User: The target is an acylphosphatase from Spirochaetota: MISRLYNFRGYVQNVGFRSFVRNIVTQYGITGWVQNMSDGSVSALFEGEKSNIDNAIAKIVNGNGIVEVTDFVVVEEKYLQQRCFKSFFIKF

The binder is a nanobody, starting as: QVQLVESGGGLVQAGGSLRLSCAASGSIDSKYAFGWYRQAPGKQRDFLAVINYYGLTYYADSVKGRFTISRDNAKNTAYLQMNSLKVEDTAVYYCAALASFSPTSTYWGQGTQVTVSS

Predicted structure:
């Protein structure tokens, strides 16, 4: 199990992106958080199996016709023995 | 309705190269992402690579540097260039089209077998 921190760029603020991310990642049993950043980007921390995180990212980068991801980076990755978060939540 | 047809699979020696194609047809929205996945017998289907409409790519660590995904939007076709093939790359390879407007909107091809011999 891993923890992976992403930073997403594009049309990702004020377009429902955080809810879009939450809806996708909960289908894959991912816990953690997603947060708007002051520079217009969105950061998200994902805890889960690597394959499930990769599948979720594939859907997230596709967008939904309003949300458009044009770039992202993996900021940090760690191995976990157990989750730090019980759910996936929107962080303010 | 979207249909996907993979081609380019086959038998190849370790160290060799192979190029897969995935042609999409049917009622396609212009902004689908394409993905490549593979499944060895008795294993789960593994993510390999994705490319969105704008050309943003993401790769699984196991294939980064060896596999390259690309797309031709005019042809609604995605490609997977596979270099430095290893025996552990032996699997059925699946193309996926990832539509964003429905939870059931992932379309899968039928798969193409890739067999890497030592």
């Amino acid at each position: 199990m891993i923890s992976r921190l992403y930073n997403f760029r594009g049309y990702v603020q004020n377009v429902g992106f955080r809810s879009f991310v939450r809806n996708i990642v909960t289908q894959y049993g991912i816990t953690g958080w997603v947060q708007n950043m002051s520079d217009g980007s969105v950061s998200a921390l994902f805890e889960g199996e690597k394959s499930n995180i990769d599948n979720a990212i594939a859907k997230i980068v596709n967008g939904n016709g309003i949300v458009e991801v044009t770039d992202f980076v993996v900021v940090e990755e760690k191995y976990l023995q157990q989750r730090c978060f019980k759910s996936f939540f929107i962080k303010f | 309705q979207v249909q996907l047809v993979e081609s380019g699979g086959g038998l190849v020696q370790a160290g060799g190269s192979l190029r897969l194609s995935c042609a999409a047809s049917g009622s396609i929205d212009s902004k689908y992402a394409f993905g490549w996945y593979r499944q060895a017998p008795g294993k789960q289907r593994d993510f390999l690579a994705v490319i969105n409409y704008y050309g943003l790519t993401y790769y699984a660590d196991s294939v980064k540097g060896r596999f390259t995904i690309s797309r031709d939007n005019a042809k609604n076709t995605a490609y997977l260039q596979m270099n430095s093939l290893k025996v552990e790359d032996t699997a059925v390879y699946y193309c996926a089209a990832l539509a964003s407007f429905s939870p059931t909107s992932t379309y899968w091809g039928q798969g193409t077998q890739v067999t890497v011999s030592s």

Where do they meet?

Expert: The site spans a target helix carrying Asp54, Ile57, Ala58, Lys59, Val61 and Asn62, a loop with Glu68 and Val69, and strands bearing Arg4, Tyr6 and Phe72. Both chains are numbered sequentially, without an antibody scheme. All structures and binding effects here are computed predictions, not laboratory measurements. The starting nanobody is the baseline, and each mutation is made on the current baseline.

User: What happens with glutamine in place of Asn52, histidine in place of Tyr58, isoleucine in place of Leu98 and threonine in place of Ser100?

Expert: Predicted affinity decreases sharply. In the baseline's CDR2, Asn52 hydrogen-bonds to the backbone of target Val61 and Val69, while Tyr58 hydrogen-bonds to target Arg4, Tyr6 and Asp54. In CDR3, Leu98 and Ser100 rest on target Asn62 and Asn64, respectively. The mutant has no reliable placement, and no single mutation can be blamed.

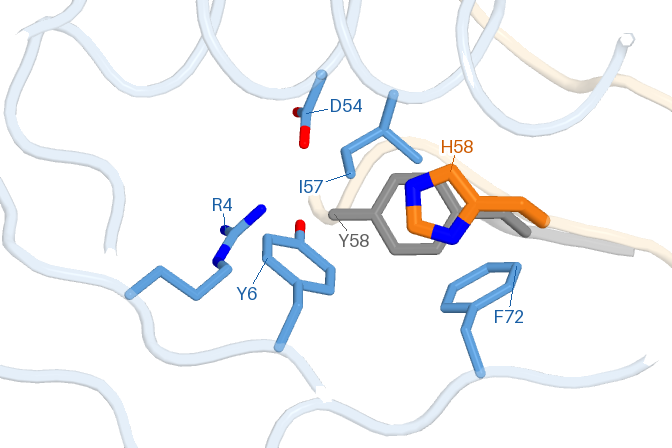
Histidine (new, orange) replaces Tyr58 (old, gray) beside target Arg4, Tyr6, Asp54, Ile57 and Phe72 (blue). In every panel, a dashed line is a polar contact in that particular model; only those that persist from model to model count as bonds in the text.

User: And glycine in place of Tyr58, alone?

Expert: It is predicted to destabilize the complex greatly, leaving the pose uncertain. Besides its hydrogen bonds, tyrosine packs against target Asp54, Ile57 and Phe72. Glycine has no side chain for either job.

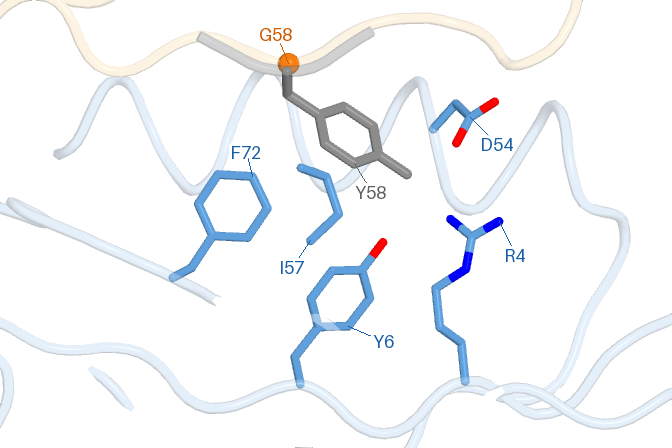
Glycine replaces Tyr58 near target Arg4, Tyr6, Asp54, Ile57 and Phe72.

User: How about lysine in place of Asn52, proline in place of Tyr54 and of Ala99, and phenylalanine in place of Tyr58?

Expert: Predicted affinity decreases. Binder Tyr54 normally packs against and hydrogen-bonds to target Glu68, whereas Ala99 only grazes target Asn62. Proline and phenylalanine lack tyrosine's hydroxyl, but without a trustworthy pose the cause stays open.

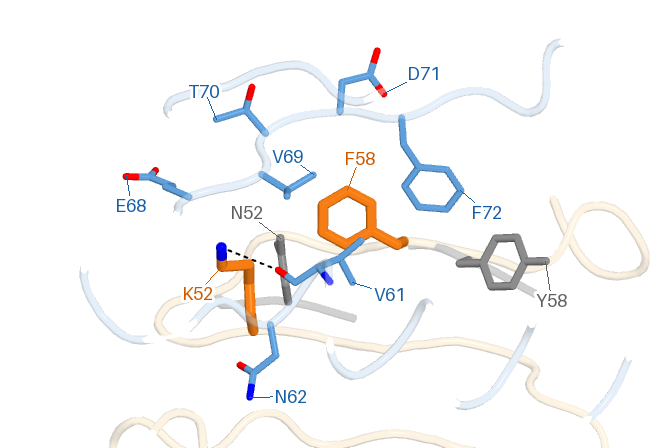
Phenylalanine replaces Tyr58 and lysine replaces Asn52, near target Val61, Val69 and Phe72.

User: Isoleucine in place of Tyr58?

Expert: Predicted affinity decreases steeply, and no clear pose emerges. Isoleucine is hydrophobic, but presumably cannot stand in for a flat ring with a polar edge.

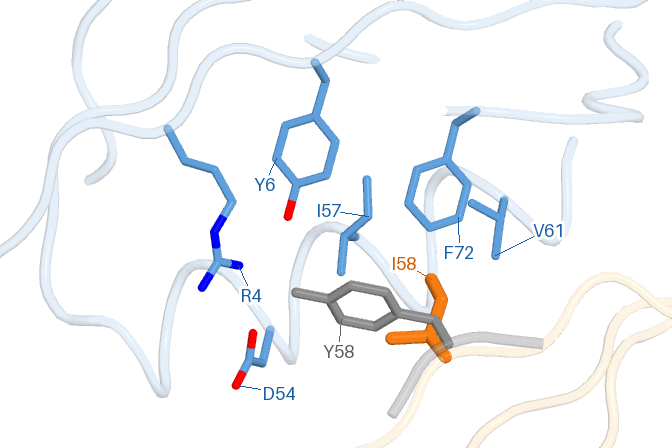
Isoleucine replaces Tyr58 near target Asp54, Ile57 and Phe72.

User: Threonine in place of Leu98?

Expert: Predicted affinity is essentially unchanged, so the baseline stays. The backbone hydrogen bond to target Asn62 survives, but the packing there goes, as does binder Lys31's salt bridge to target Glu68. New contacts may compensate: binder Leu56 reaches target Val69 and Thr70, and binder Ser100 bonds to Asn62's backbone.

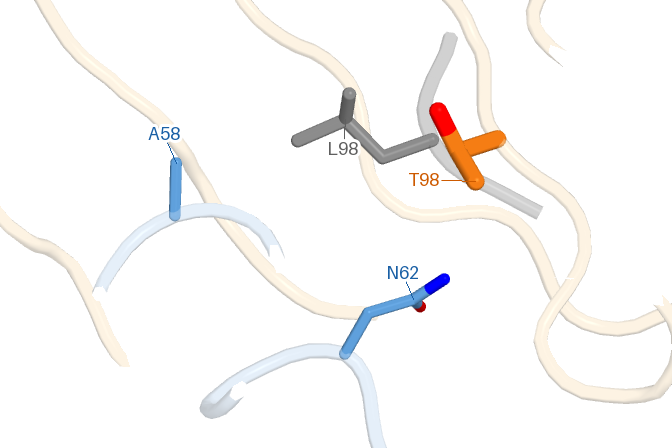
Threonine replaces Leu98 near target Ala58 and Asn62.

User: Tryptophan in place of Val50?

Expert: This is predicted to destabilize the complex severely, with no dependable pose. Val50, in CDR2, sits against target Ala58, where so large a ring probably lacks room.

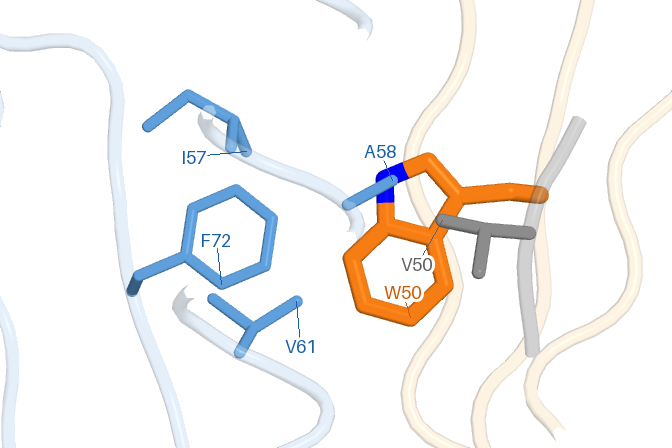
Tryptophan replaces Val50 near target Ile57, Ala58, Val61 and Phe72.

User: Arginine in place of Tyr58?

Expert: A large decrease in affinity is predicted, and the placement is unresolved. Arginine could pair with target Asp54, but it gives up the ring and may bring positive charge near target Arg4.

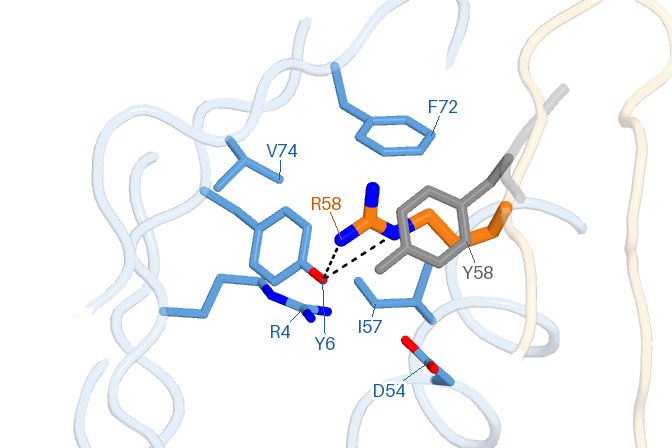
Arginine replaces Tyr58 near target Arg4, Tyr6, Asp54 and Phe72.

User: What about tyrosine in place of Asn52 and of Leu98, glutamine in place of Leu56 and asparagine in place of Ala99?

Expert: Predicted affinity decreases greatly. Leu56, in CDR2, normally lies on target Val61, Asp71 and Phe72. Polarity there or bulk at 52 and 98 could hurt, but the pose is too uncertain to tell.

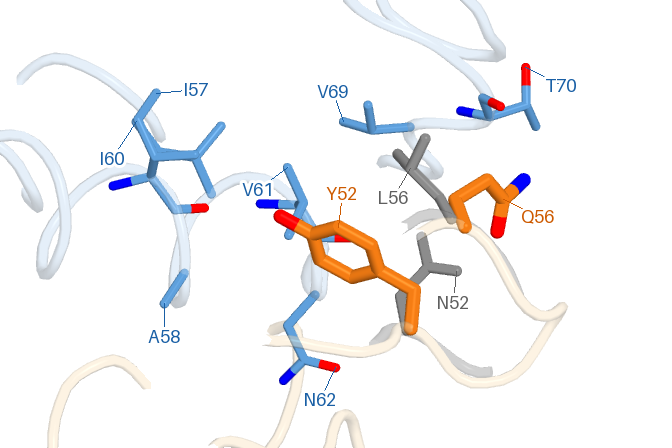
Tyrosine replaces Asn52 and glutamine replaces Leu56, overlaid on the baseline pose near target Val61, Asn62 and Val69.

User: Serine in place of Tyr54, tyrosine in place of Leu56, valine in place of Thr57 and glycine in place of Leu98?

Expert: Together they are predicted to destabilize the complex. Binder Thr57 only brushes target Phe72, but the other replaced residues all supply packing. With no settled pose, their effects cannot be separated.

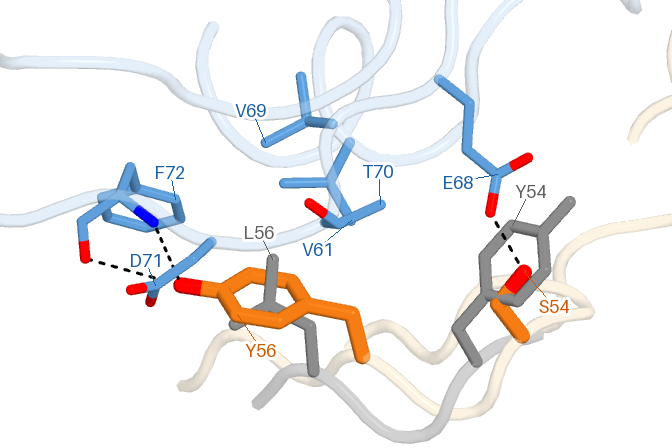
Tyrosine replaces Leu56 and serine replaces Tyr54, near target Val61, Glu68 and Phe72.

User: Serine in place of Tyr58?

Expert: Predicted affinity decreases sharply, without a credible pose. Serine keeps a hydroxyl but is probably too short to reach tyrosine's partners.

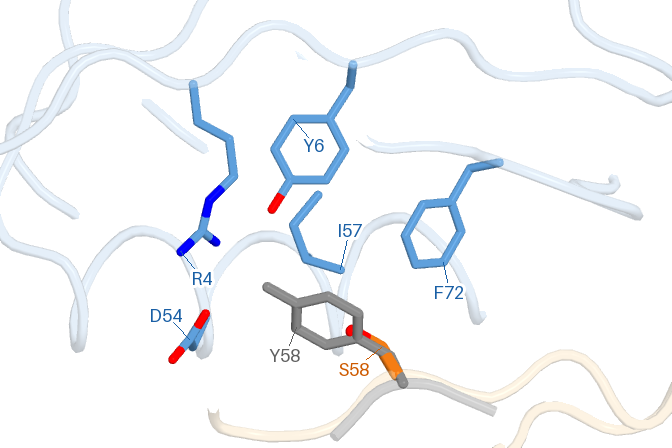
Serine replaces Tyr58 near target Arg4, Tyr6, Asp54, Ile57 and Phe72.

User: Threonine in place of Val50?

Expert: Predicted affinity decreases, and the pose is doubtful. Threonine matches valine's shape, so the likely cost is a hydroxyl facing the methyl group of target Ala58.

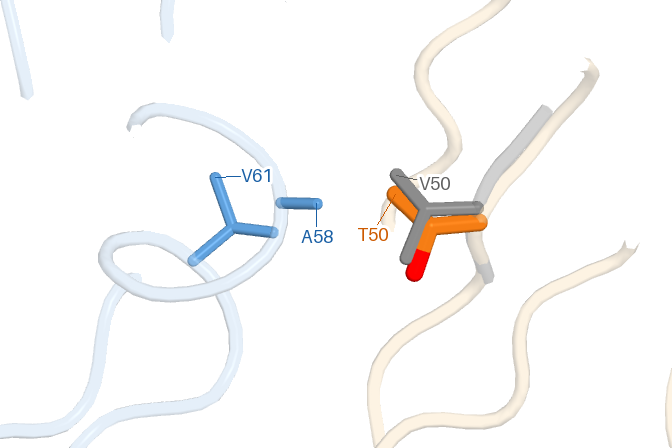
Threonine replaces Val50 near target Ala58 and Val61.

User: Serine in place of Asn52?

Expert: It is predicted to stabilize the complex and becomes the baseline. Serine trades the hydrogen bonds to the target backbone for packing on target Asn62. Binder Tyr53 gains a backbone hydrogen bond to Asn62, and Leu56 spreads onto target Val69 and Thr70, although the salt bridge and hydrogen bond to target Glu68 disappear. This mixed exchange does not clearly explain the gain.

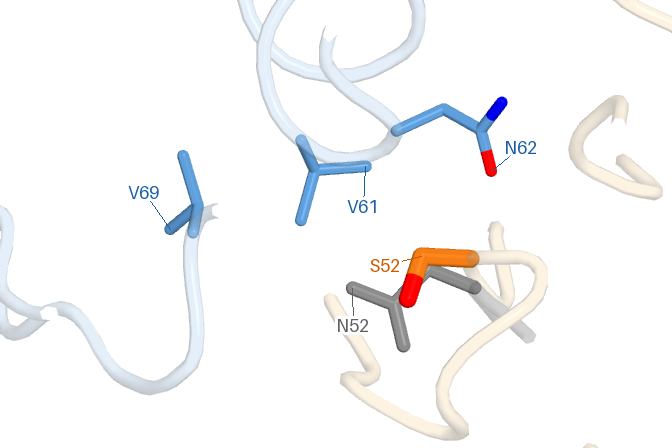
Serine replaces Asn52 near target Val61, Asn62 and Val69.

User: Arginine in place of Tyr32, valine in place of Ala33, methionine in place of Leu98 and leucine in place of Phe101?

Expert: Predicted affinity decreases greatly. In CDR1, position 32 remains peripheral and Val33 adds packing on target Val61. Met98 extends from target Ala58 to Lys59 and Asn62. However, Leu101 loses phenylalanine's packing on target Phe20 and Asn64, and binder Ser52 and Tyr53 let go of Asn62. No one mutation is isolated.

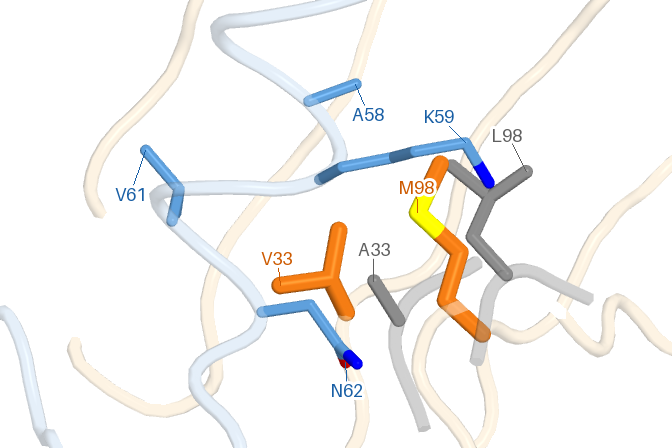
Valine replaces Ala33 and methionine replaces Leu98, near target Ala58, Lys59, Val61 and Asn62.

User: Histidine in place of Tyr58, by itself?

Expert: On this baseline, it is predicted to destabilize the complex strongly. Histidine still hydrogen-bonds to target Asp54 and packs on Ile57 and Phe72, but loses the bonds to target Arg4 and Tyr6. Binder Ser52 also slips off target Asn62. These losses may account for the drop.

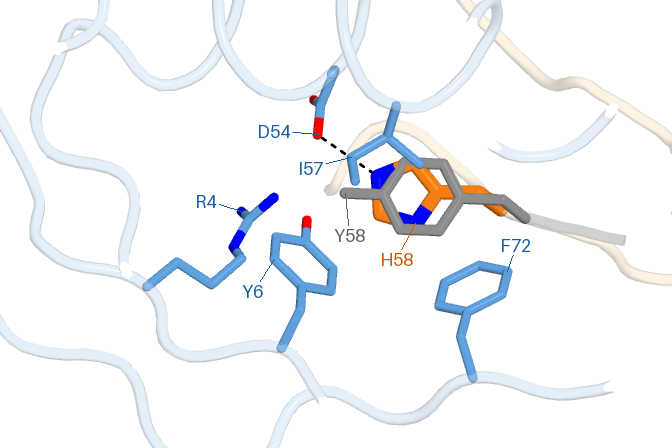
Histidine replaces Tyr58 near target Arg4, Tyr6, Asp54, Ile57 and Phe72.

User: Isoleucine in place of Leu98, alone?

Expert: Predicted affinity increases, and this mutant becomes the baseline. Packing shifts from target Ala58 to Lys59, whose hydrocarbon stem may suit isoleucine's shape.

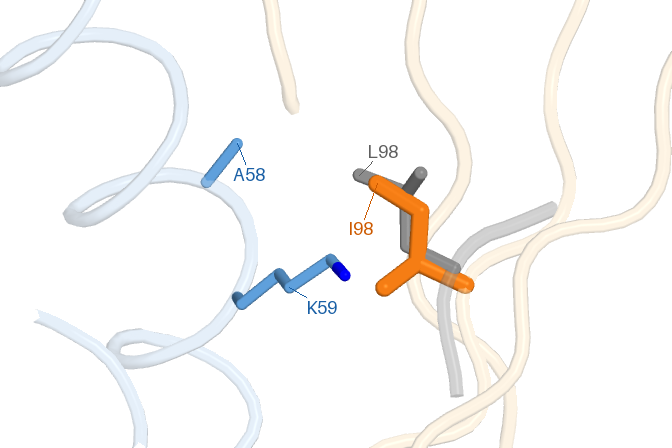
Isoleucine replaces Leu98 near target Ala58 and Lys59.

User: Asparagine in place of Ser52 and of Thr106, histidine in place of Tyr58 and alanine in place of Phe101?

Expert: The combination is predicted to stabilize the complex and is carried forward. Asn52 restores the hydrogen bonds to the backbone of target Val61 and Val69. In CDR3, Asn106 hydrogen-bonds to target Lys59, which threonine hardly reached, while Ala101 gives up only a glancing contact. Binder Ala33 and Ile98 gain contacts with target Asn62 as Lys31 and Tyr53 lose theirs. His58 again holds target Asp54, Ile57 and Phe72 without Arg4 or Tyr6, so its acceptability seems to depend on the other residues. No mutation earns the credit alone.

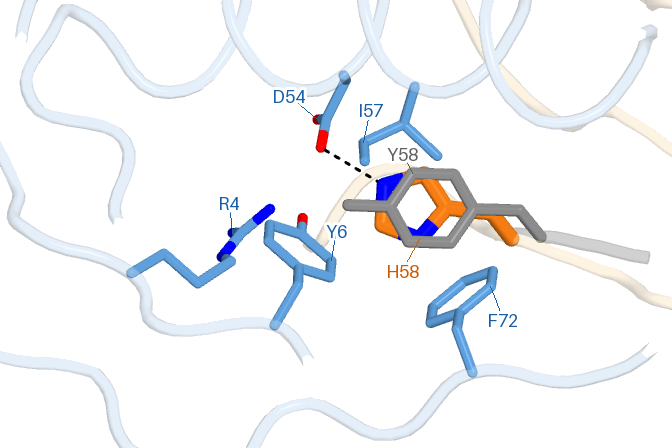
Histidine replaces Tyr58 beside target Arg4, Tyr6, Asp54, Ile57 and Phe72.

User: Aspartate in place of Asn106?

Expert: Predicted affinity decreases sharply. The hydrogen bond to target Lys59 becomes a salt bridge, but binder Ile98 stops packing on target Asn62. Stripping water from a charged group may cost more than the pairing repays.

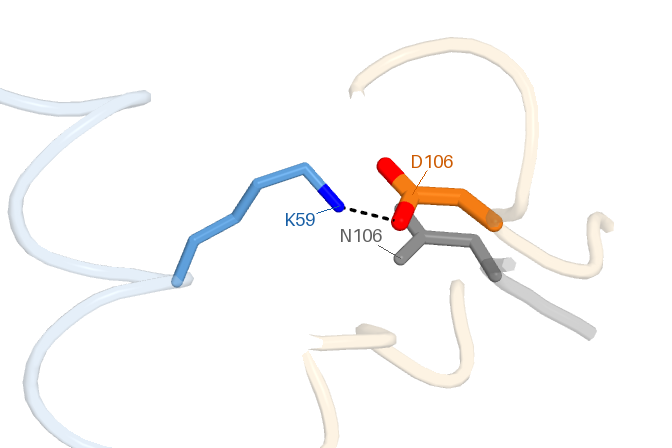
Aspartate replaces Asn106 near target Lys59.

User: Threonine in place of Lys31?

Expert: It is predicted to destabilize the complex greatly. This CDR1 lysine only skims target Asn62 and Glu68, yet replacing it costs binder Val50 its packing on target Val61, and Ile98 its packing on Asn62. The effect may be indirect or electrostatic.

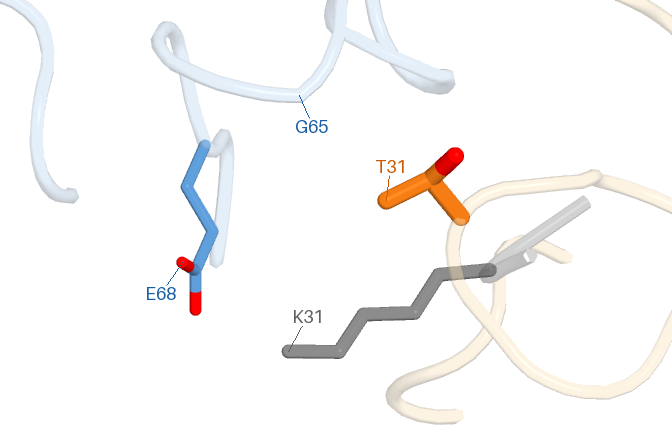
Threonine replaces Lys31 near target Gly65 and Glu68.

User: Glycine in place of Ser100?

Expert: Predicted affinity increases, giving a new baseline. Neither residue has much target contact, but neighboring Ala99 gains a backbone hydrogen bond to target Lys59. Glycine's flexibility may let CDR3 settle there.

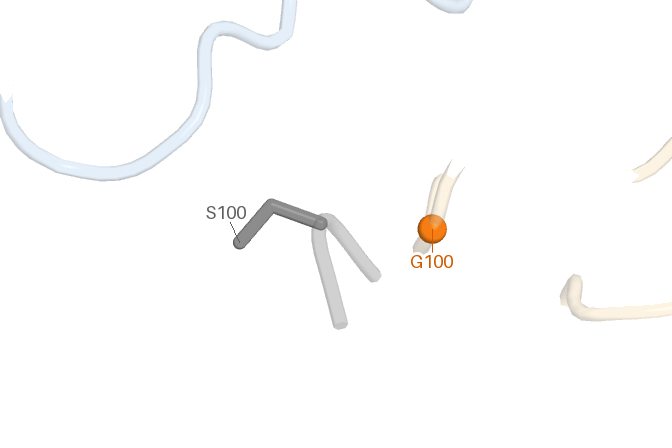
Glycine replaces Ser100, with the previous binder overlaid on the new pose and no target residue close enough to draw.

User: Which design is best overall?

Expert: That last mutant, with far higher predicted affinity than the start and a confidently modelled interface. It carries His58, Ile98, Gly100, Ala101 and Asn106: QVQLVESGGGLVQAGGSLRLSCAASGSIDSKYAFGWYRQAPGKQRDFLAVINYYGLTHYADSVKGRFTISRDNAKNTAYLQMNSLKVEDTAVYYCAAIAGASPTSNYWGQGTQVTVSS

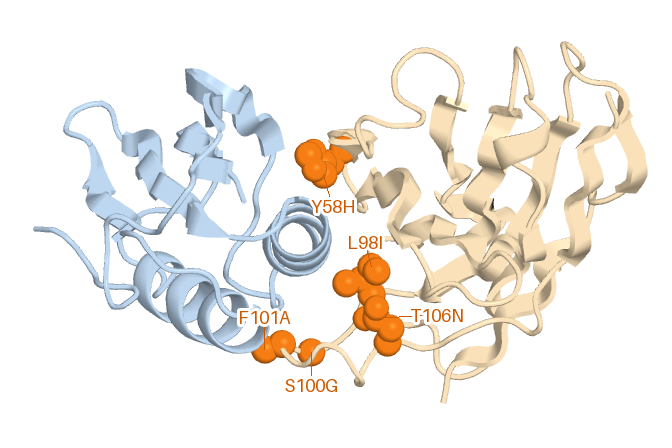
The final complex shows the target in pale blue, the binder in pale orange and side chains differing from the start as orange spheres.

User: What does this target want from a binder?

Expert: The predictions favor a compact, nonpolar valine at binder position 50 against target Ala58 and Val61, with Leu56 covering target Val61, Val69 and Phe72. Position 58 suits a ring that can hydrogen-bond to target Asp54: tyrosine, or histidine in the final context. Position 52 suits a small polar residue, either serine or asparagine.

In CDR3, they favor isoleucine at 98 against the target helix, glycine at 100, and neutral hydrogen bonding to target Lys59, supplied by Asn106, Ser105 and the loop's backbone. Binder Ala33 on target Asn62, Tyr54 on target Glu68 and framework Asp61 paired with target Lys50 also support the modelled interface.

They disfavor tryptophan or threonine at 50, nonaromatic residues at 58, aspartate at 106 and threonine in place of Lys31.